Target, a JAB domain-containing protein from Synechococcales: MPSTAPIALGIDRGLHTVLVRLLACAAPEEGCALLLGRQLPPAAEDEGPLWQLERIWPCLNVWPESGARSRRFAIDPREQLVAQRWCRPRGLAVLGAAHSHPVGPARPSATDRSLTLAPALMVILGADAAPLAWWLPENGAHPRPLPWRMGD

Starting minibinder: MTDKEKVFAYLLIKEIGGLDLDYSKEEIEIFEESVNSEGNDKQISKFLKETVKMVKEADIDNEPEDTKEIVKELKENGVDKAYDVLIKILKKK

Folding the sequences together gives this model.
Amino acid sequence: MPSTAPIALGIDRGLHTVLVRLLACAAPEEGCALLLGRQLPPAAEDEGPLWQLERIWPCLNVWPESGARSRRFAIDPREQLVAQRWCRPRGLAVLGAAHSHPVGPARPSATDRSLTLAPALMVILGADAAPLAWWLPENGAHPRPLPWRMGD
Amino acid sequence: MTDKEKVFAYLLIKEIGGLDLDYSKEEIEIFEESVNSEGNDKQISKFLKETVKMVKEADIDNEPEDTKEIVKELKENGVDKAYDVLIKILKKK
């Protein structure tokens, strides 16, 4: 089934803290992780779904030029495969990816957009330490911010 | 860092939020290859440092006995010994 764009990204407060710490500890290099969770049905028929994060899957930044890892990241494709297999019996999915900008804002760069296969969920931790969530639409339109839905 | 310490750090960081320990032998080998590849020591050291802080801060009273055993071993005997405990637990699954 094609995925419907989410209207918000849910996360428990403890997991949100974990996400921030895991991405931030890589500085001055970009940290990265896969985001695992569920697509919850819409609250109403004319609304989009809530996507709920349930696990952060931290990854090594394997960008080939180690000197460029402060402004570039890559995730080993085998991490994606392992994460997908881990998710399947648990009723989870790989919803998207997160990375950090140790020097820049929590906004998708032109490079982030060009290297990401849309549609995609992208979470970015900026230099100001406030992570923002983005939906990158399939048609190449500008990324749309997603509000967080914080739980206990 | 020793090869054991690198693998432990990577497994531990993936288990933040609850030790599930549900990886196949082949998946463990992928992680081992990744952490032992040239140029990754710095990242793994940062992961270990941050993960150990998180584990020491965590309230583990409600965690499974396997989790408590690994955390106790880490605190008392260090990463190499905690790795041995982790691997024994993984082999049982």
């Amino acid at each position: 089934m094609p995925s419907t764009a989410p209207i918000a990204l849910g996360i428990d407060r403890g997991l949100h803290t974990v996400l921030v710490r895991l991405l931030a500890c890589a500085a001055p290099e970009e940290g990265c992780a896969l985001l695992l969770g569920r697509q919850l049905p819409p609250a109403a028929e004319d609304e989009g779904p809530l996507w709920q994060l349930e696990r952060i899957w931290p990854c090594l930044n394997v960008w080939p030029e180690s000197g460029a890892r402060s402004r570039r990241f890559a995730i080993d494709p085998r991490e994606q495969l392992v994460a997908q297999r881990w998710c399947r019996p648990r009723g989870l999915a790989v919803l998207g990816a997160a990375h950090s900008h140790p020097v820049g804002p929590a906004r998708p760069s032109a490079t982030d957009r060009s290297l990401t296969l849309a549609p995609a969920l992208m979470v970015i931790l900026g230099a100001d330490a406030a992570p923002l969530a983005w939906w990158l639409p399939e048609n190449g339109a500008h990324p749309r911010p997603l509000p967080w839905r914080m739980g206990d | 860092m020793t090869d054991k310490e690198k693998v432990f750090a990577y497994l531990l960081i993936k288990e933040i939020g609850g030790l599930d320990l549900d990886y196949s032998k082949e998946e463990i080998e992928i992680f081992e290859e990744s952490v032992n590849s040239e140029g990754n020591d710095k990242q793994i050291s940062k992961f270990l440092k941050e993960t150990v802080k998180m584990v020491k801060e965590a309230d583990i009273d409600n965690e499974p006995e396997d989790t408590k055993e690994i955390v106790k071993e880490l605190k008392e005997n260090g990463v190499d010994k905690a790795y041995d405990v982790l691997i024994k637990i993984l082999k049982k699954k």

All structures here were predicted, and every binding outcome was computed from their interfaces rather than measured.

The first mutant was p.Asp20Ala/p.Glu50Arg. The binder's loop residue Asp20 had formed salt bridges with target Arg55 and Arg90 and rested on Trp86; Glu50, in helix 3, had paired with target Arg21 and touched Cys25. The variant was predicted to be strongly affinity-reducing. No reliable pose emerged, but removing acids that faced arginines, and making one of them positive, probably spoiled the charge match.

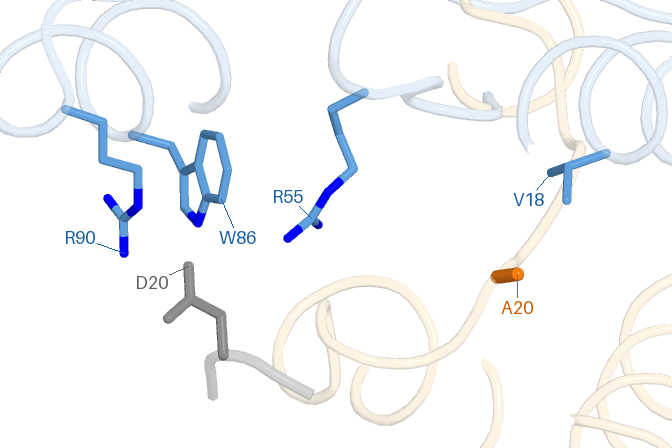
p.Asp20Ala laid onto the earlier pose near target Arg55, Trp86 and Arg90, with the old side chain gray, the new orange and target residues blue. Dashes in these pictures mark polar contacts in a single prediction; some don't hold up in repeat predictions, and the text doesn't count them.

In the loop mutant p.Asp22Asn/p.Tyr23Glu, Asp22 had formed a salt bridge with target Arg90, and Tyr23 had lain against target Trp57. The change decreased predicted affinity. Asn22 made no lasting contact, while Glu23 took over Arg90 and touched target Trp86. Binder Tyr10 lost packing against target Leu60 and Glu79, and binder Glu27 came near the like-charged Glu79, so the replacement salt bridge apparently did not offset the wider disturbance.

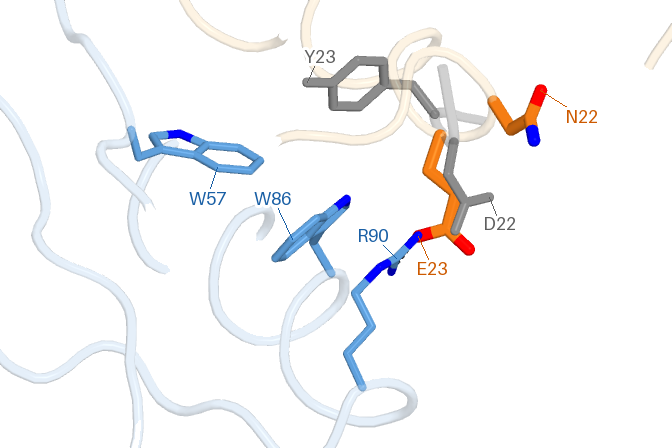
p.Asp22Asn/p.Tyr23Glu with target Trp57, Trp86 and Arg90.

The mutant p.Val35Tyr/p.Lys53Glu altered peripheral residues: Val35 in helix 2 had grazed target Leu60, and Lys53 in helix 3 had grazed target Arg21. Modelled target engagement was greatly reduced relative to the running best, still the starting design. Glu53 gained no salt bridge. Tyr35 settled against Leu60 while binder Tyr10 lost its packing and backbone hydrogen bond there, suggesting that the new ring displaced a more useful one.

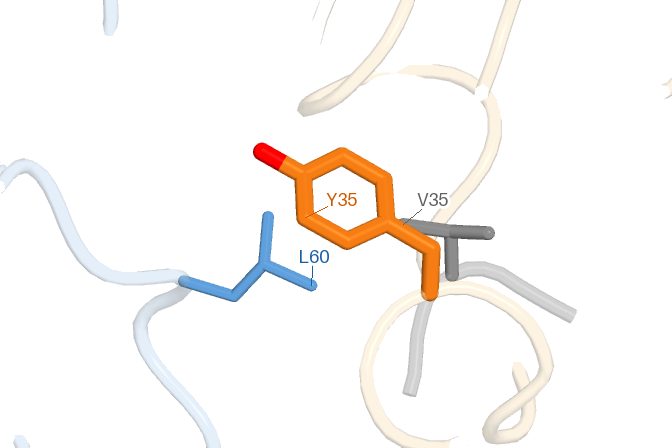
p.Val35Tyr with target Leu60.

In p.Ile13Ala/p.Thr51Ala, Ile13 of helix 1 had packed against target Leu22 and Pro58, whereas Thr51 of helix 3 had made no consistent target contact. Predicted binding rose, and this mutant became the running best. Ala13 only brushed those partners and Ala51 stayed out of contact, but binder Gly17 gained a backbone-to-backbone hydrogen bond with target Ile56. Binder Lys14 and Leu19 also gained packing against target Pro58 and Arg55, respectively. A smaller residue 13 may have let helix 1 sit closer, although neither substitution was tested alone.

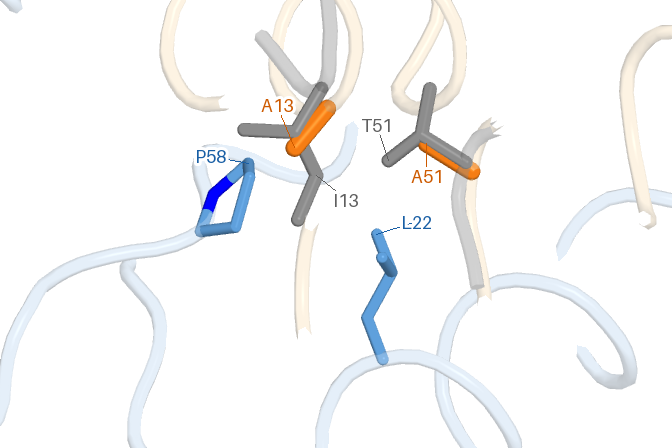
p.Ile13Ala/p.Thr51Ala with target Leu22 and Pro58.

The mutant p.Glu50Asp/p.Glu57Gln changed helix 3 glutamates that had both formed salt bridges with target Arg21, with Glu50 also touching target Cys25. It was computed to be a strongly affinity-reducing change. Asp50 kept Cys25, but neither new residue held Arg21, and binder Tyr10 and Lys46 lost hydrogen bonds to the target backbone. Aspartate preserved the charge but was probably too short to reach the arginine.

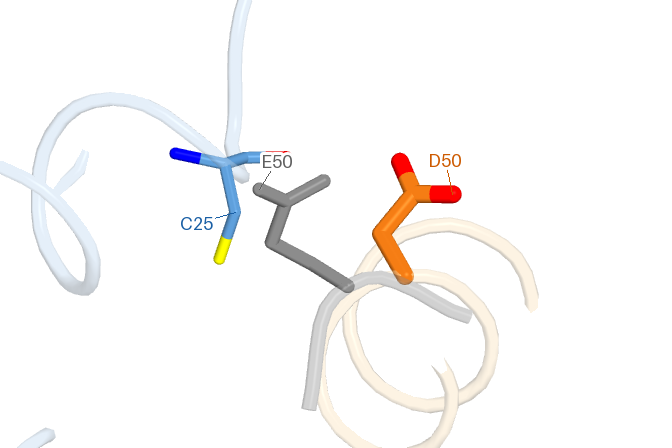
p.Glu50Asp with target Cys25, the old binder laid onto the new pose.

In p.Glu27Phe/p.Gln43Arg, Glu27 of helix 2 had touched target Val82. Gln43 of helix 3 had lain against target Leu60 and Asn61, hydrogen bonding to the latter's backbone. The change sharply decreased predicted affinity. Phe27 added target Trp57. Arg43 kept the hydrogen bond and paired with target Glu29, but left Leu60 and approached target Arg69. That like-charge approach, along with contacts lost by binder Tyr10, may have outweighed the gains.

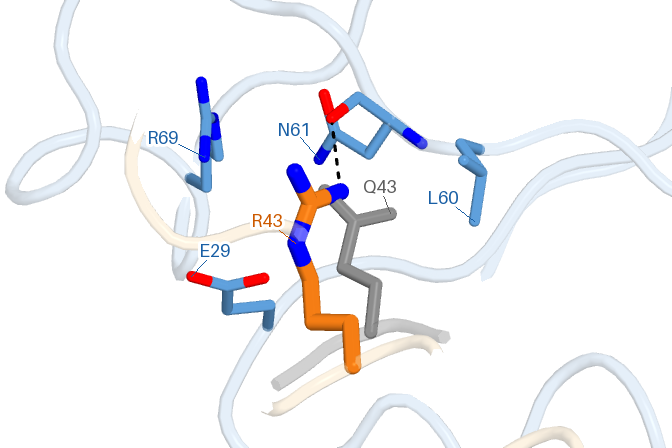
p.Gln43Arg with target Glu29, Leu60, Asn61 and Arg69.

The loop mutant p.Leu19Val/p.Tyr23Phe replaced residues that had both rested on target Trp57 and Trp86, with Leu19 also reaching Arg55. Predicted engagement was comparable to the running best, which was retained. Both new side chains kept the tryptophans; Val19 lost Arg55, and Phe23 added target Val82. This patch seemed to need nonpolar cover more than an exact shape or the tyrosine hydroxyl.

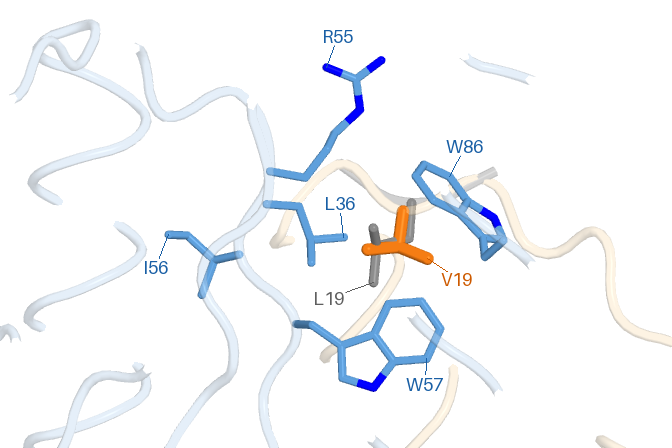
p.Leu19Val with target Arg55, Trp57 and Trp86.

In the helix 3 mutant p.Ile44Leu/p.Phe47Met, Ile44 had touched target Leu60, and Phe47 had spanned target Leu22, Cys25, Pro58, Cys59 and Leu60. Computed binding rose, and both substitutions joined the earlier alanines in the running best. Leu44 kept Leu60, while Met47 made only glancing contacts. The backbone of binder Asp22 gained hydrogen bonds to target Trp86 and Arg90, as binder Asp20 lost its contacts with them. Replacing a rigid ring with a flexible chain may have eased the fit, but the contacts did not clearly explain the gain or assign it to either substitution.

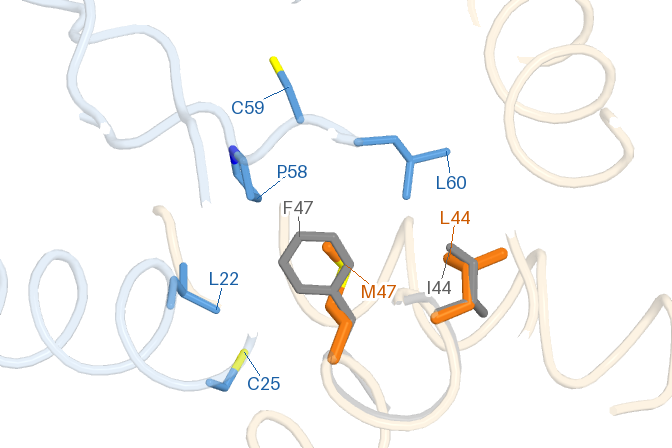
p.Ile44Leu/p.Phe47Met with target Leu22, Cys25, Pro58, Cys59 and Leu60.

In p.Lys14Ile/p.Glu27Asp, Lys14 of helix 1 had formed a salt bridge with target Glu79 and a hydrogen bond to the backbone of target Pro58; Glu27 had touched target Val82. The variant was modelled as strongly affinity-reducing. The binder shifted, with Ile14 against target Trp57, Asp27 paired with target Arg90, and binder Tyr10 stripped of its packing. Isoleucine could supply neither of the lysine's polar interactions, which plausibly had helped set the pose.

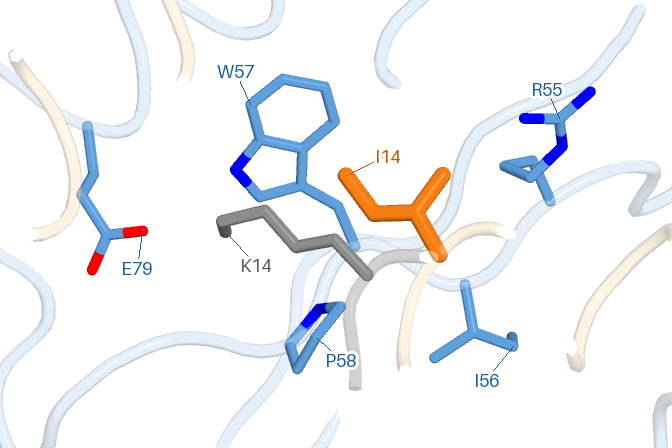
p.Lys14Ile with target Trp57, Pro58 and Glu79.

The mutant p.Asp22Met/p.Gln43Lys replaced the loop aspartate that had paired with target Arg90 and the glutamine that had met target Leu60 and Asn61. It greatly decreased expected affinity. The complex could not be modelled with confidence, leaving the new contacts unknown. Loss of the salt bridge and a positive charge in place of the neutral amide were both possible causes.

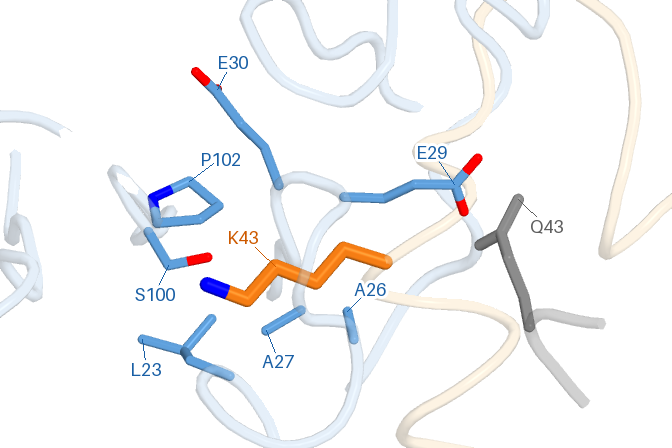
p.Gln43Lys laid onto the earlier pose near target Ala26, Ala27, Glu29 and Glu30.

In p.Ile16Lys/p.Lys46Gly, Ile16 of helix 1 had packed against target Val18, and Lys46 of helix 3 had hydrogen bonded to the backbone of target Ala26 and Ala27. Predicted engagement was far below that of the running best, and no dependable pose was found. Lysine presumably suited the nonpolar valine poorly, while glycine removed a hydrogen-bonding side chain and may have loosened the helix.

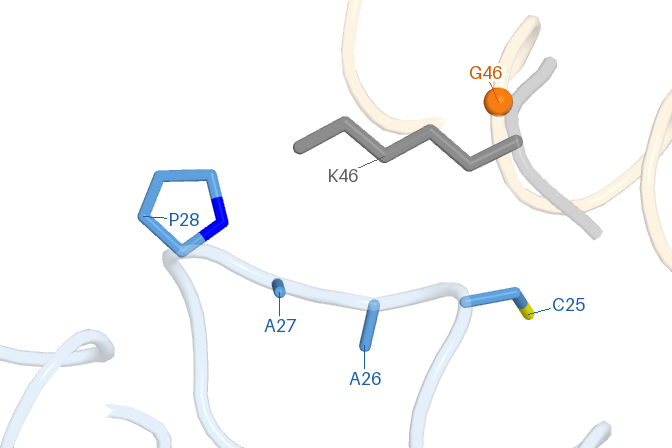
p.Lys46Gly laid onto the earlier pose near target Cys25, Ala26, Ala27 and Pro28.

The mutant p.Ile16Arg/p.Glu33Asp changed the same neighbour of target Val18, along with the helix 2 glutamate that had formed a salt bridge with target Arg78. Modelled binding dropped steeply. The binder's placement was again uncertain. A positive charge at position 16 was the feature shared with the previous mutant, though the shorter Asp33 might also have fallen short of Arg78.

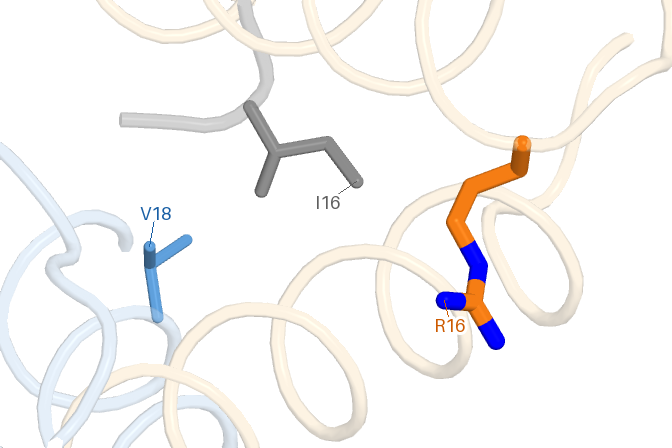
p.Ile16Arg laid onto the earlier pose near target Val18.

In p.Ala13Leu/p.Leu19Lys, Ala13 had touched target Pro58, and Leu19 had lain across target Arg55, Trp57 and Trp86. The variant was predicted to be affinity-reducing. Leu13 reached target Leu22 as well as Pro58, much as the original isoleucine had, while Lys19 found no stable partner. Losing the leucine's cover of the tryptophans probably cost something, and renewed bulk at position 13 may have too.

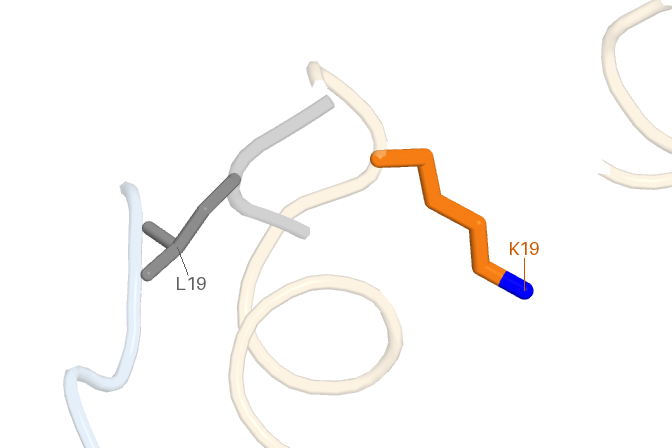
p.Leu19Lys, the old binder laid onto the new pose, with no target residue near enough to draw.

The mutant p.Leu19Val/p.Glu57Gly replaced the same leucine over target Arg55 and the tryptophans, plus a helix 3 salt-bridge partner of target Arg21. The change did not appreciably alter predicted affinity and was not carried forward. Val19 again kept Trp57 and Trp86, and Gly57 made no persistent contact. The Glu57 salt bridge therefore looked dispensable, pointing to p.Glu50Asp as the likelier cause of the earlier loss at Arg21.

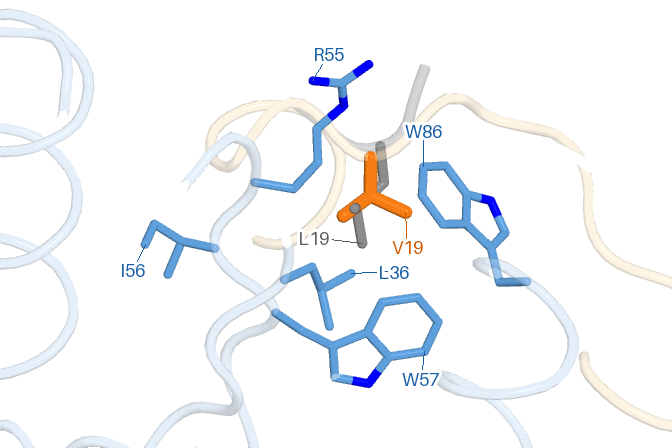
p.Leu19Val with target Leu36, Arg55, Ile56, Trp57 and Trp86.

In p.Glu33Gln/p.Met54Tyr, Glu33 had paired with target Arg78, and Met54 of helix 3 had rested on target Arg21 and Leu22. Computed engagement was comparable to the running best, which stood. Gln33 held Arg78 through a hydrogen bond, and Tyr54 kept Arg21 while trading Leu22 for target Val18. Each substitution appeared to exchange one workable contact for another.

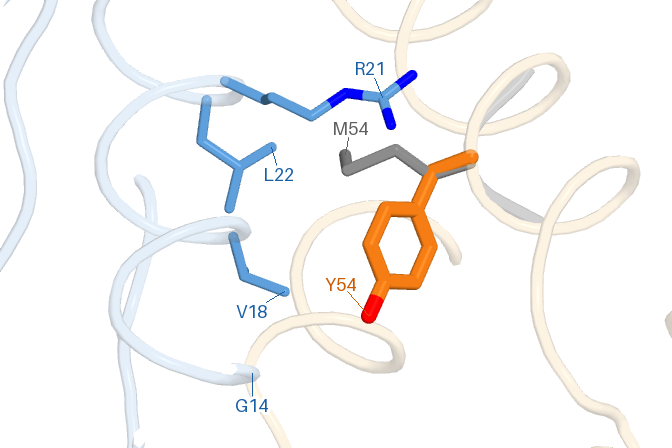
p.Met54Tyr with target Val18, Arg21 and Leu22.

The mutant p.Glu27Trp/p.Gln43Tyr put aromatic rings where Glu27 had touched target Val82 and Gln43 had met target Leu60 and Asn61. Predicted binding dropped sharply. Trp27 spread over target Val82, Arg85 and Trp86. Tyr43 touched target Ala26 and Leu60 and hydrogen bonded to the backbone of Cys59 instead of Asn61. Binder Asp22 lost its backbone hydrogen bonds, suggesting that the added bulk disturbed the fit despite broader packing.

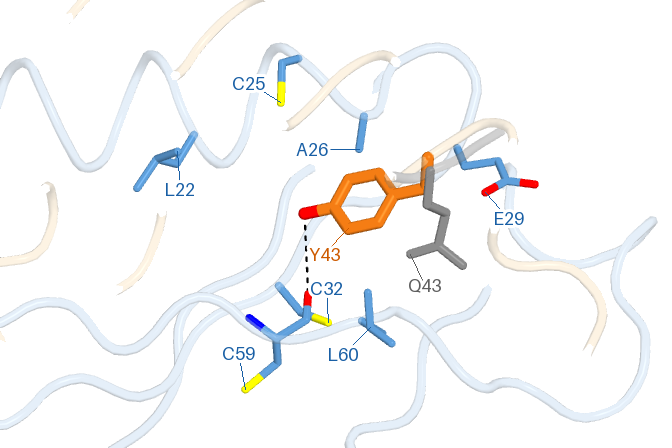
p.Gln43Tyr with target Ala26, Cys59 and Leu60.

The best design overall by predicted binding carried p.Ile13Ala/p.Ile44Leu/p.Phe47Met/p.Thr51Ala: MTDKEKVFAYLLAKEIGGLDLDYSKEEIEIFEESVNSEGNDKQLSKMLKEAVKMVKEADIDNEPEDTKEIVKELKENGVDKAYDVLIKILKKK

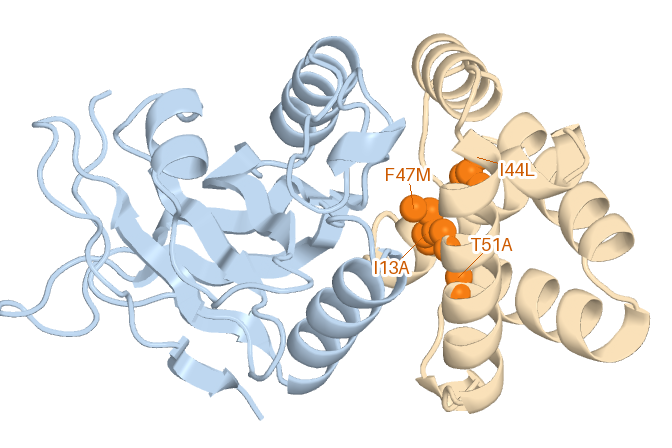
The final complex, with the target pale blue, the binder pale orange and side chains that differ from the start as orange spheres.

The predictions favored a binder that kept Tyr10 and Lys14 against target Pro58 to Leu60 and Glu79, combining packing with polar bonds. Tyr10 was never substituted, but its contacts eroded in several mutants predicted to bind less well. Around this core, the favored binder had nonpolar residues at 16 for target Val18, at 19 for target Trp57 and Trp86, and at 44 for target Leu60, plus an aromatic ring at 23. It also kept Asp22 for target Arg90, a full-length Glu50 for target Arg21, and Gln43 and Lys46 for the target backbone. Alanines at 13 and 51 were favored as a pair, as were Leu44 and Met47, while Val19, Phe23, Gln33, Tyr54 and Gly57 were tolerated.

The predictions disfavored positive charge at binder positions 16, 19, 43 and 50, loss of Lys14, and aromatic bulk at 27, 35 and 43, even where it added contacts. Because every mutant paired its substitutions, these single-position preferences remained inferences.